The target is the Mth938-like domain-containing protein from Thiofilum.

Target sequence: MKFSEALLDSTYRITGYDAQTLKVNGQVFEQSILLTAQSLEQPWSTKTFRDWGVSDITPLLQLKVEILLIGSGYRYQPLAPELYQLLVEHKQGFEVMDTAAACRTFNLLLMEARSVAAALFIN

Starting binder sequence: MKDKNLTKEEIFRLMQIENAFLVAEPLFKALFKSEDEEDVRALILRINKYVSFFKKYGGGEELLEEVKKDFEEFFKENPEFSERKKLFEEVFKQ

Structure prediction before any mutation:
């Protein structure tokens, strides 16, 4: 899957995804990442999305971004109810989607000059 | 405004509505600017989710009316986007 490469000079953008890899500015990553326009952290989590708990969400609650995207992997998976509740109560915009959708949405929100973070599981 | 008659569930629903608004607003605006047809189709699907949520639970009426007005203006100025106009109109038919 390819994504639009328009716009971004010195910022991180997602340039590719398949169920095995992510590409950010052309560089290939095989493990989960946490990404903003100005920062990239990997490996971000050693757990699978299914095994996430409160301790894994807590660092995301500390991010100072308008919108948090969570890519659940190749297929959409919902957050556990207690994690969903924490994110809703934090009053930060967030959305959980499959990772391909999250990649596309991240790039689109950057084009809208919004402050966005993406926590992306690859598989 | 405070309303002490709200249940915990109603308060949580209002938080969900605010969250949906924070994500939906920039996605509506991205639909005007996107030139990639796969991006447009993905935006329509995502926007459709938010429109359905707002119509079911309320709370986004001002946003939806503002967006509808902005799109009508855009399509008046840009008639070559007739396919995108059809997709947009389908979103608001539900």
């Amino acid at each position: 899957m390819k994504f639009s490469e328009a716009l971004l000079d010195s910022t991180y953008r997602i340039t590719g995804y398949d169920a095995q890899t992510l590409k950010v500015n052309g560089q290939v990553f095989e493990q989960s990442i946490l990404l903003t326009a100005q920062s990239l952290e990997q490996p971000w989590s050693t757990k699978t999305f299914r095994d996430w708990g409160v301790s894994d969400i807590t660092p995301l609650l500390q991010l100072k971004v308008e919108i948090l995207l969570i890519g659940s992997g190749y297929r959409y998976q919902p957050l556990a109810p207690e994690l969903y509740q924490l994110l809703v109560e934090h009053k930060q915009g967030f959305e959980v989607m499959d990772t391909a959708a999250a990649c596309r949405t991240f790039n689109l929100l950057l084009m809208e000059a919004r402050s966005v973070a993406a926590a992306l599981f690859i598989n | 405004m405070k309303d002490k008659n709200l249940t915990k569930e109603e308060i949580f629903r209002l938080m969900q509505i605010e969250n949906a608004f924070l994500v939906a607003e920039p996605l509506f605006k991205a639909l005007f600017k996107s030139e990639d047809e796969e991006d447009v189709r993905a935006l329509i699907l995502r926007i459709n989710k938010y429109v359905s949520f707002f119509k079911k639970y309320g709370g986004g009426e001002e946003l939806l009316e503002e967006v509808k007005k902005d799109f009508e203006e855009f399509f008046k100025e840009n008639p070559e986007f007739s396919e995108r106009k059809k997709l947009f109109e389908e979103v608001f038919k539900q």

No affinity measurements lie behind what follows; the structures and binding outcomes are all computed predictions.

The first design combined Q16G, A30S and K49R, and its predicted affinity fell far below that of the starting binder, which remained the reference. In the starting complex, binder Q16 hydrogen-bonded to target Y84 and lay against V88, binder A30 touched target E112, and binder K49 formed a salt bridge with target E95. The variant could not be placed reliably, so its contacts were unknown. Glycine removes the side chain and tends to loosen a helix, making Q16G a plausible cause, though the other edits could not be cleared.

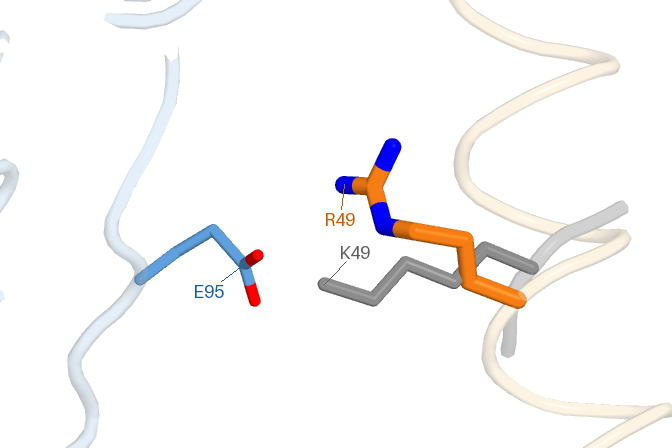
K49R near target E95, with the variant laid onto the earlier pose; in the close-ups, old side chains are gray, new ones orange and target residues blue. The close-ups each come from a single predicted structure, whose polar contacts are dashed; the text counts only contacts that most of the models share.

Next came M15Q with V23N. Benchmarked against the reference, this design ranked far lower for predicted binding. Binder M15 had rested on target E89, and V23 on target G93 and F94, but no dependable pose emerged once both became amides. Asparagine is a poor helix former and is costly to bury without hydrogen-bond partners, so it may have been ill suited to the greasy contact at position 23.

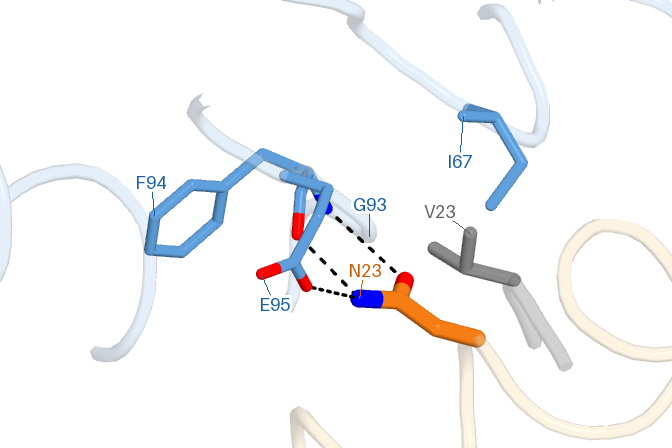
V23N with target I67, G93, F94 and E95.

Together, L27F, A42E and K49N were predicted to reduce affinity sharply. Binder L27 had sat against target L109, whereas the larger phenylalanine met L69, E95 and T105 instead. Binder A42 had grazed target R104, yet glutamate there formed no lasting contact, and N49 gave up the salt bridge to target E95. Farther along the first helix, binder F12 lost target Q85 and V88, and Q16 lost its hydrogen bond to target Y84. A few contacts appeared elsewhere, but the ring may have disturbed the seating of the whole helix.

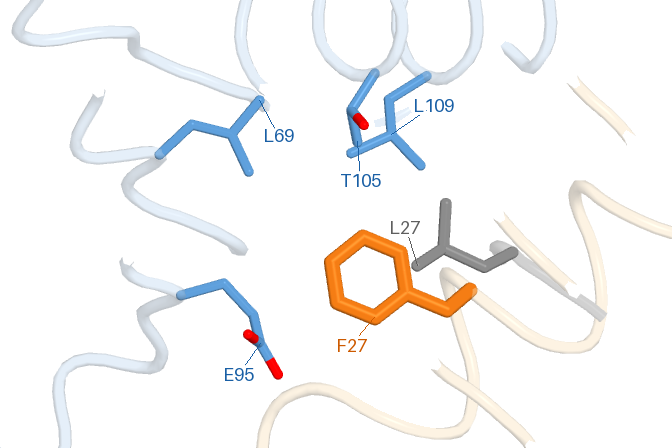
L27F among target L69, E95, T105 and L109.

Against the reference, L22R with F32L likely won on binding, and this design became the new reference. Binder L22 had only leaned on target G93. Arginine kept that contact, lay along target K91 and hydrogen-bonded to its backbone, showing how a long donor can reach a main-chain carbonyl even beside a positive residue. Position 32 made no steady target contact with either side chain. Binder K29 also no longer sat close to the like-charged target R114. The new hydrogen bond was the most direct explanation, although L22R was never tested alone.

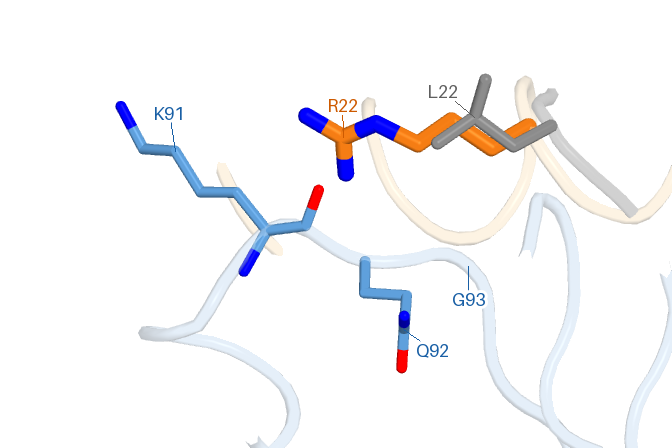
L22R beside target K91, Q92 and G93.

By the model's reckoning, the design with P26I, L63A and S82E was a weaker binder than the reference. Binder P26 had nestled against target I67, L109 and R114, and isoleucine kept only R114. Positions 63 and 82 lay away from the interface. Binder V23 and L27 picked up target I67, but R22 lost its packing against target K91 and G93, and binder E25 lost a salt bridge to target R114. Proline is usually unwelcome within a helix, but here its compact ring, or the bend it favors, may have helped the helix fit.

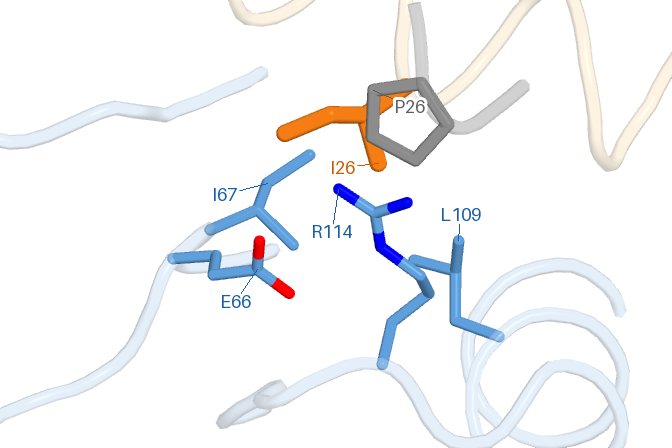
P26I with target E66, I67, L109 and R114.

M15I, Q16E and G58A together came out as probably tighter than the reference, and were carried forward alongside L22R and F32L. Binder M15 had touched target E89 and K91; isoleucine touched V88 and K91, bringing a branched hydrophobe against a valine. Binder E16 preserved the hydrogen bond to target Y84 and the contact with V88, and added packing against the tyrosine. A58 made no target contact, though alanine may have steadied the third helix. Meanwhile, binder N19 left target F94 to hydrogen-bond with the backbone of V88 and Q92, and took up a contact with K91 as binder R22 stopped packing there. The gain could not be assigned to any one edit.

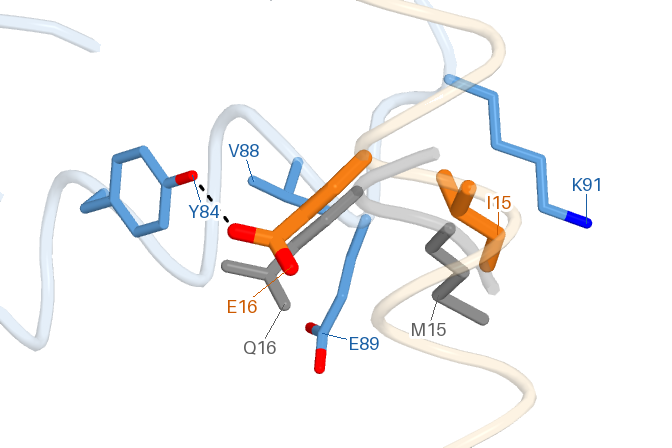
Q16E and M15I with target Y84, V88, E89 and K91.

For P26I with S82E, predicted affinity was severely compromised relative to this new reference. Binder P26 had touched target L109 and R114, and isoleucine again held only R114, while position 82 stayed clear of the target. Binder L27 also came off target L109, N19 stopped packing on target Q92, and R22 left target G93. The losses on both sides of position 26 suggested a change in how the helix lay.

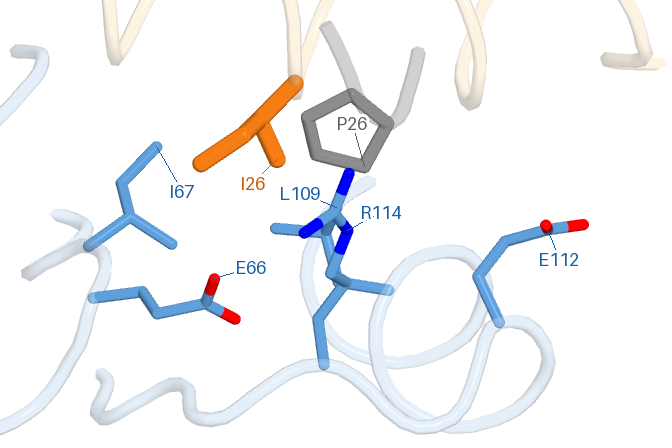
P26I amid target E66, I67, L109, E112 and R114.

Pairing P26I with A42N gave a design that ranked far below the reference for computed binding. Binder I26 kept target R114 and reached E66 and I67, but lost L109. Binder A42 had rested against target R104, and asparagine did not sustain that contact. Binder N19 also lost its hold on target Q92, hydrogen bond included, and R22 lost target G93. The extra contacts at position 26 apparently did not compensate.

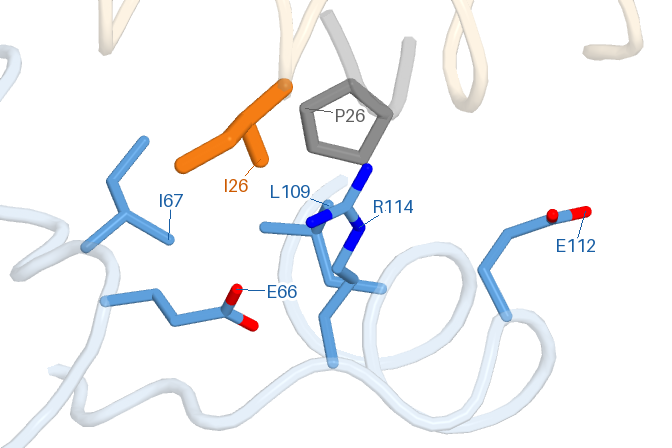
P26I and the surrounding target residues E66, I67, L109, E112 and R114.

In the modelled complex, P26I, L45G and R84K together were strongly affinity-reducing. Binder I26 exchanged target L109 for E66 while keeping R114. Binder positions 45 and 84 had no steady target contact before or after, although a glycine could have weakened the second helix. Binder V23 and L27 gained contact with target E95, while F12 lost target Y84 and N19 lost its hydrogen bond to target V88.

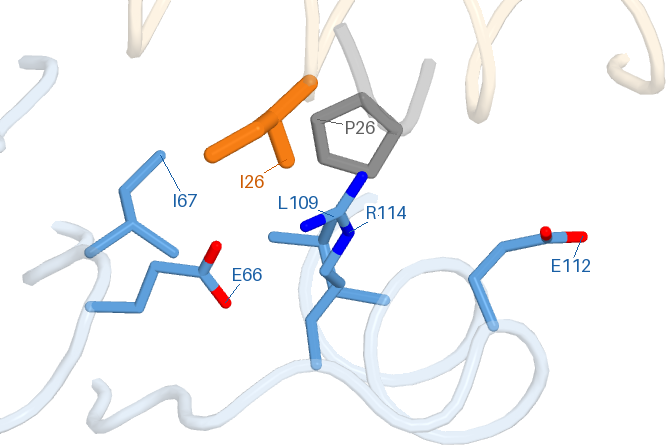
P26I shown against target E66, I67, L109, E112 and R114.

A42N with L45G likely lost on binding to the reference, and by a wide margin. The contact between binder position 42 and target R104 disappeared, and position 45 still touched nothing on the target. The pose shifted, and binder N19 lost its hydrogen bonds to the backbone of target V88 and Q92. Both new residues favor helices less than those they replaced, so a less stable second helix may have unsettled the first.

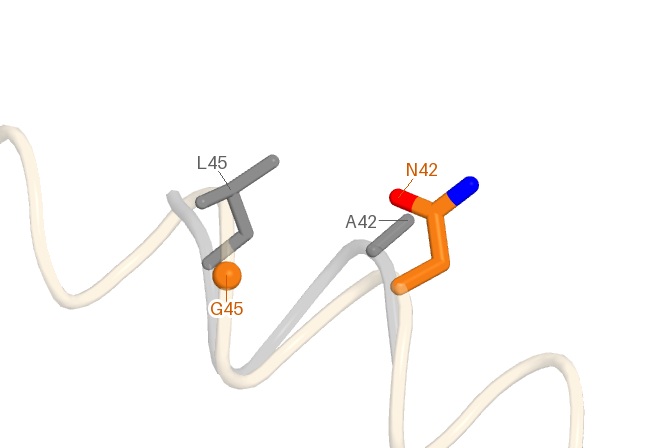
A42N and L45G, with the old binder laid onto the new pose and no target residue close enough to draw.

The model made P26I with E37K a much weaker binder than the reference. Binder I26 once more touched target E66 and R114 without L109, and the charge reversal at position 37 involved no steady target contact. Binder L27 gained target E95, but N19 lost its hydrogen bond to target V88 and R22 slipped off target G93, another sign of disturbance along the helix.

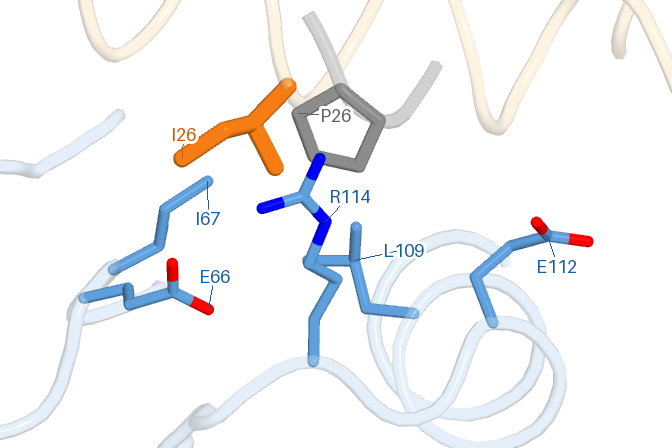
P26I in the neighborhood of target E66, I67, L109, E112 and R114.

The design carrying P26I, S34A and V67I was probably far looser than the reference. This time binder I26 retained target L109 and R114 and added I67. Binder position 34 only brushed target L108 as either residue, and binder position 67 stayed out of contact. Although binder R46 gained a hydrogen bond to the backbone of target V96, N19 lost target Q92 and R22 lost target G93. Losing L109 therefore could not be the whole explanation for the isoleucine designs.

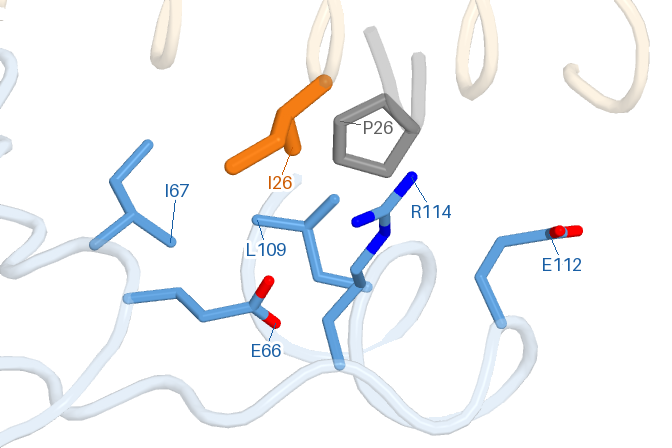
P26I alongside target E66, I67, L109, E112 and R114.

With D3E, P26I and E83K, computed affinity was again badly compromised. Binder I26 touched the same target residues as proline had, L109 and R114, and positions 3 and 83 made no steady contact. Binder S34 settled against target L108, but A30 lost target E112, N19 stopped packing on target Q92, and R22 lost target G93. The contacts at the edited positions did not explain the drop.

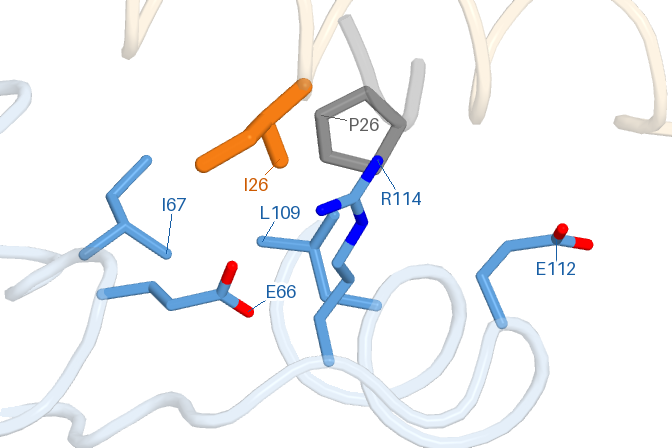
P26I near target E66, I67, L109, E112 and R114.

Benchmarked against the reference, P26I with V40I ranked much lower for predicted binding. Binder I26 traded target L109 for E66 and kept R114, while position 40 stayed off the interface. Binder L27 gained target I67, but F12 lost target Y84 and N19 lost its backbone hydrogen bonds to target V88 and Q92. Across varied partner edits, P26I had consistently come with weakened contacts at binder N19 or R22, suggesting that proline helped align that stretch.

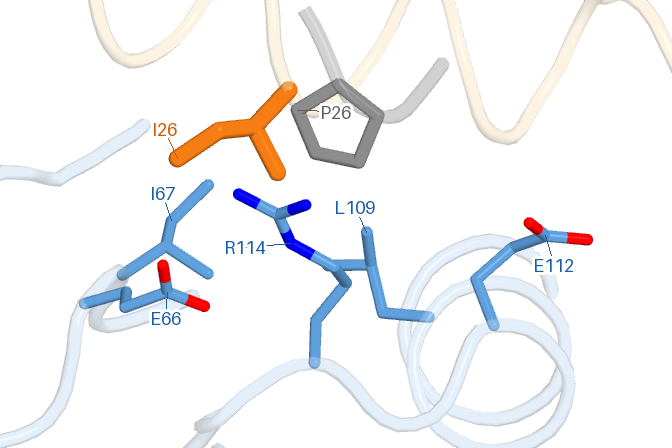
P26I with nearby target E66, I67, L109, E112 and R114.

F12I, I15Q and V23N were collectively predicted to cut affinity steeply. In the reference, binder F12 spread across target Y84, Q85, V88 and E89, I15 touched target V88 and K91, and V23 sat against target I67, G93 and F94. The variant yielded no trustworthy pose. Shrinking the aromatic and making the other two positions polar plausibly removed too much of the helix's hydrophobic face.

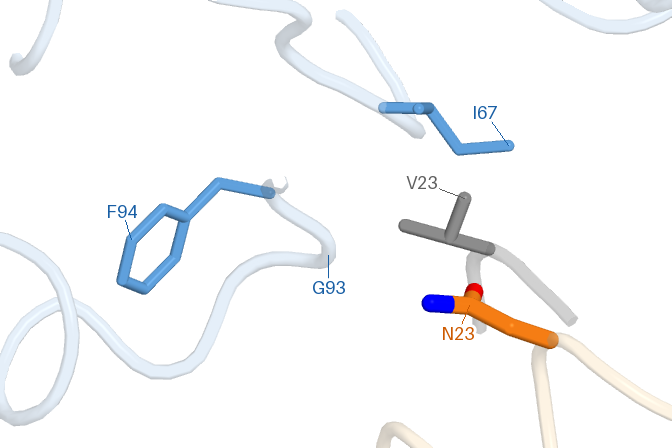
V23N by target I67, G93 and F94, with the variant laid onto the earlier pose.

Against the reference, F12W, V23F and R46F likely lost heavily on binding. Again the binder could not be placed with confidence. These edits enlarged the side chains at two established hydrophobic contacts and removed binder R46, which had formed a salt bridge with target E95 and lain against M97. Crowding and the lost charge pair were both plausible causes, and could not be separated.

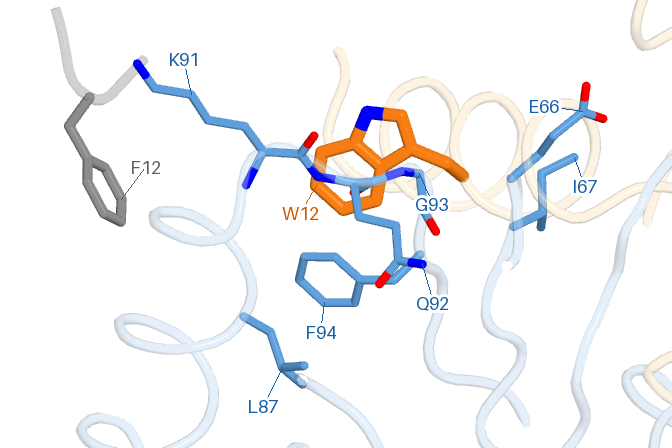
F12W with target E66, I67, L87, K91, Q92, G93 and F94, the variant laid onto the earlier pose.

By the model's reckoning, E25Q, L27M and K29Y made a far weaker binder than the reference. Binder E25 had grazed target R114, and K29 had sat near that same positive charge; neither replacement made steady contact. Methionine at position 27 met target M97 instead of L109, and binder R22 lost target G93. Removing the apparent repulsion did not rescue the design. Like phenylalanine, methionine failed to keep the L109 contact, hinting that leucine's shape suited the site.

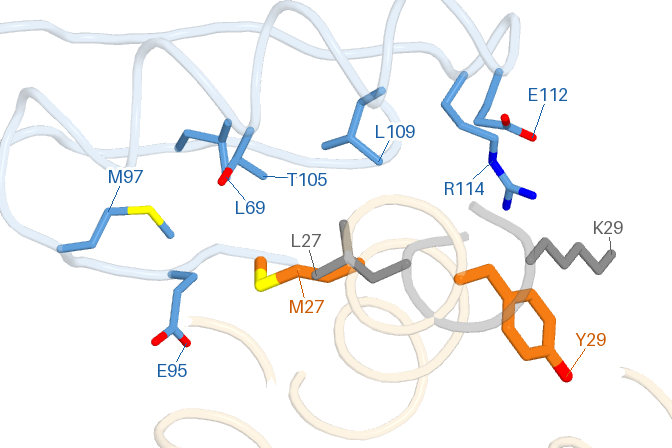
L27M and K29Y with target L69, E95, M97, T105, L109, E112 and R114.

V40I with E66K was probably indistinguishable from the reference in binding, and was not carried forward. Neither binder position contacted the target steadily before or after. Since V40I was tolerated here, P26I became the likelier cause of the loss when those two edits were paired.

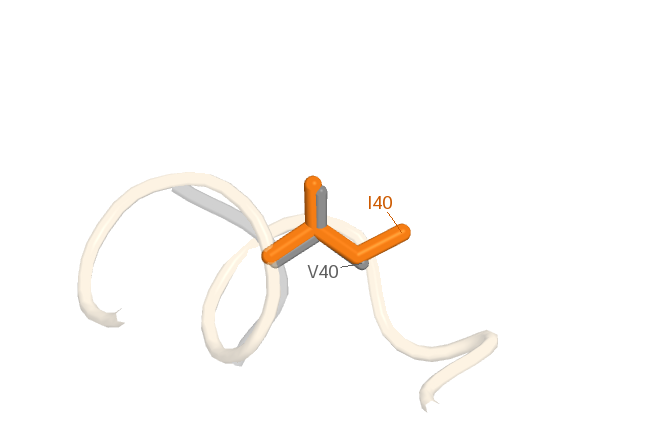
V40I, with no target residue close enough to draw.

The best design overall carried M15I, Q16E, L22R, F32L and G58A. It was predicted to bind far better than the starting binder, with a confidently modelled interface.

Final binder sequence: MKDKNLTKEEIFRLIEIENAFRVAEPLFKALLKSEDEEDVRALILRINKYVSFFKKYAGGEELLEEVKKDFEEFFKENPEFSERKKLFEEVFKQ

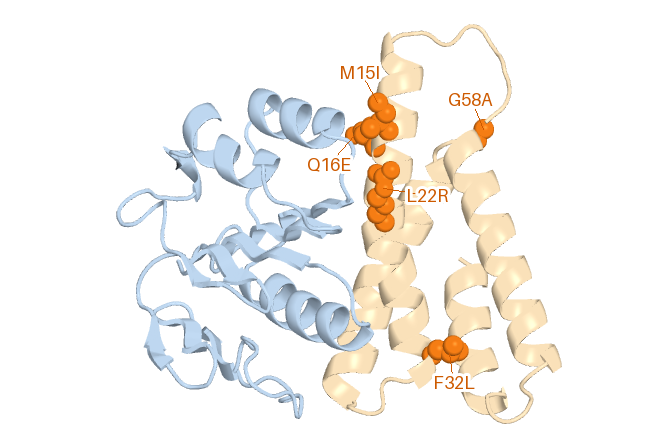
The whole final complex, with the target pale blue, the binder pale orange and side chains that differ from the start as orange spheres.

The predictions favored a first binder helix with a closely fitted hydrophobic face: an aromatic F12 over target Y84, Q85, V88 and E89, a branched I15 against target V88, a small V23 at target I67, G93 and F94, and P26 and L27 at target L109. Polar side chains secured that face, with binder E16 accepting a hydrogen bond from target Y84, and N19 and R22 donating to the target backbone at V88, Q92 and K91. Binder K33 paired with target E112. On the second helix, binder D39 and a small A42 met target R104, L43 covered target L108, and R46 and Y50 engaged target E95, though several of these positions were never varied.

The predictions disfavored designs with isoleucine in place of P26, polar or bulky replacements for V23, substitutions for F12 or L27, or glycine and asparagine introduced into the interface helices. Because edits always came in groups, these were trends, with the case for keeping P26 the best supported.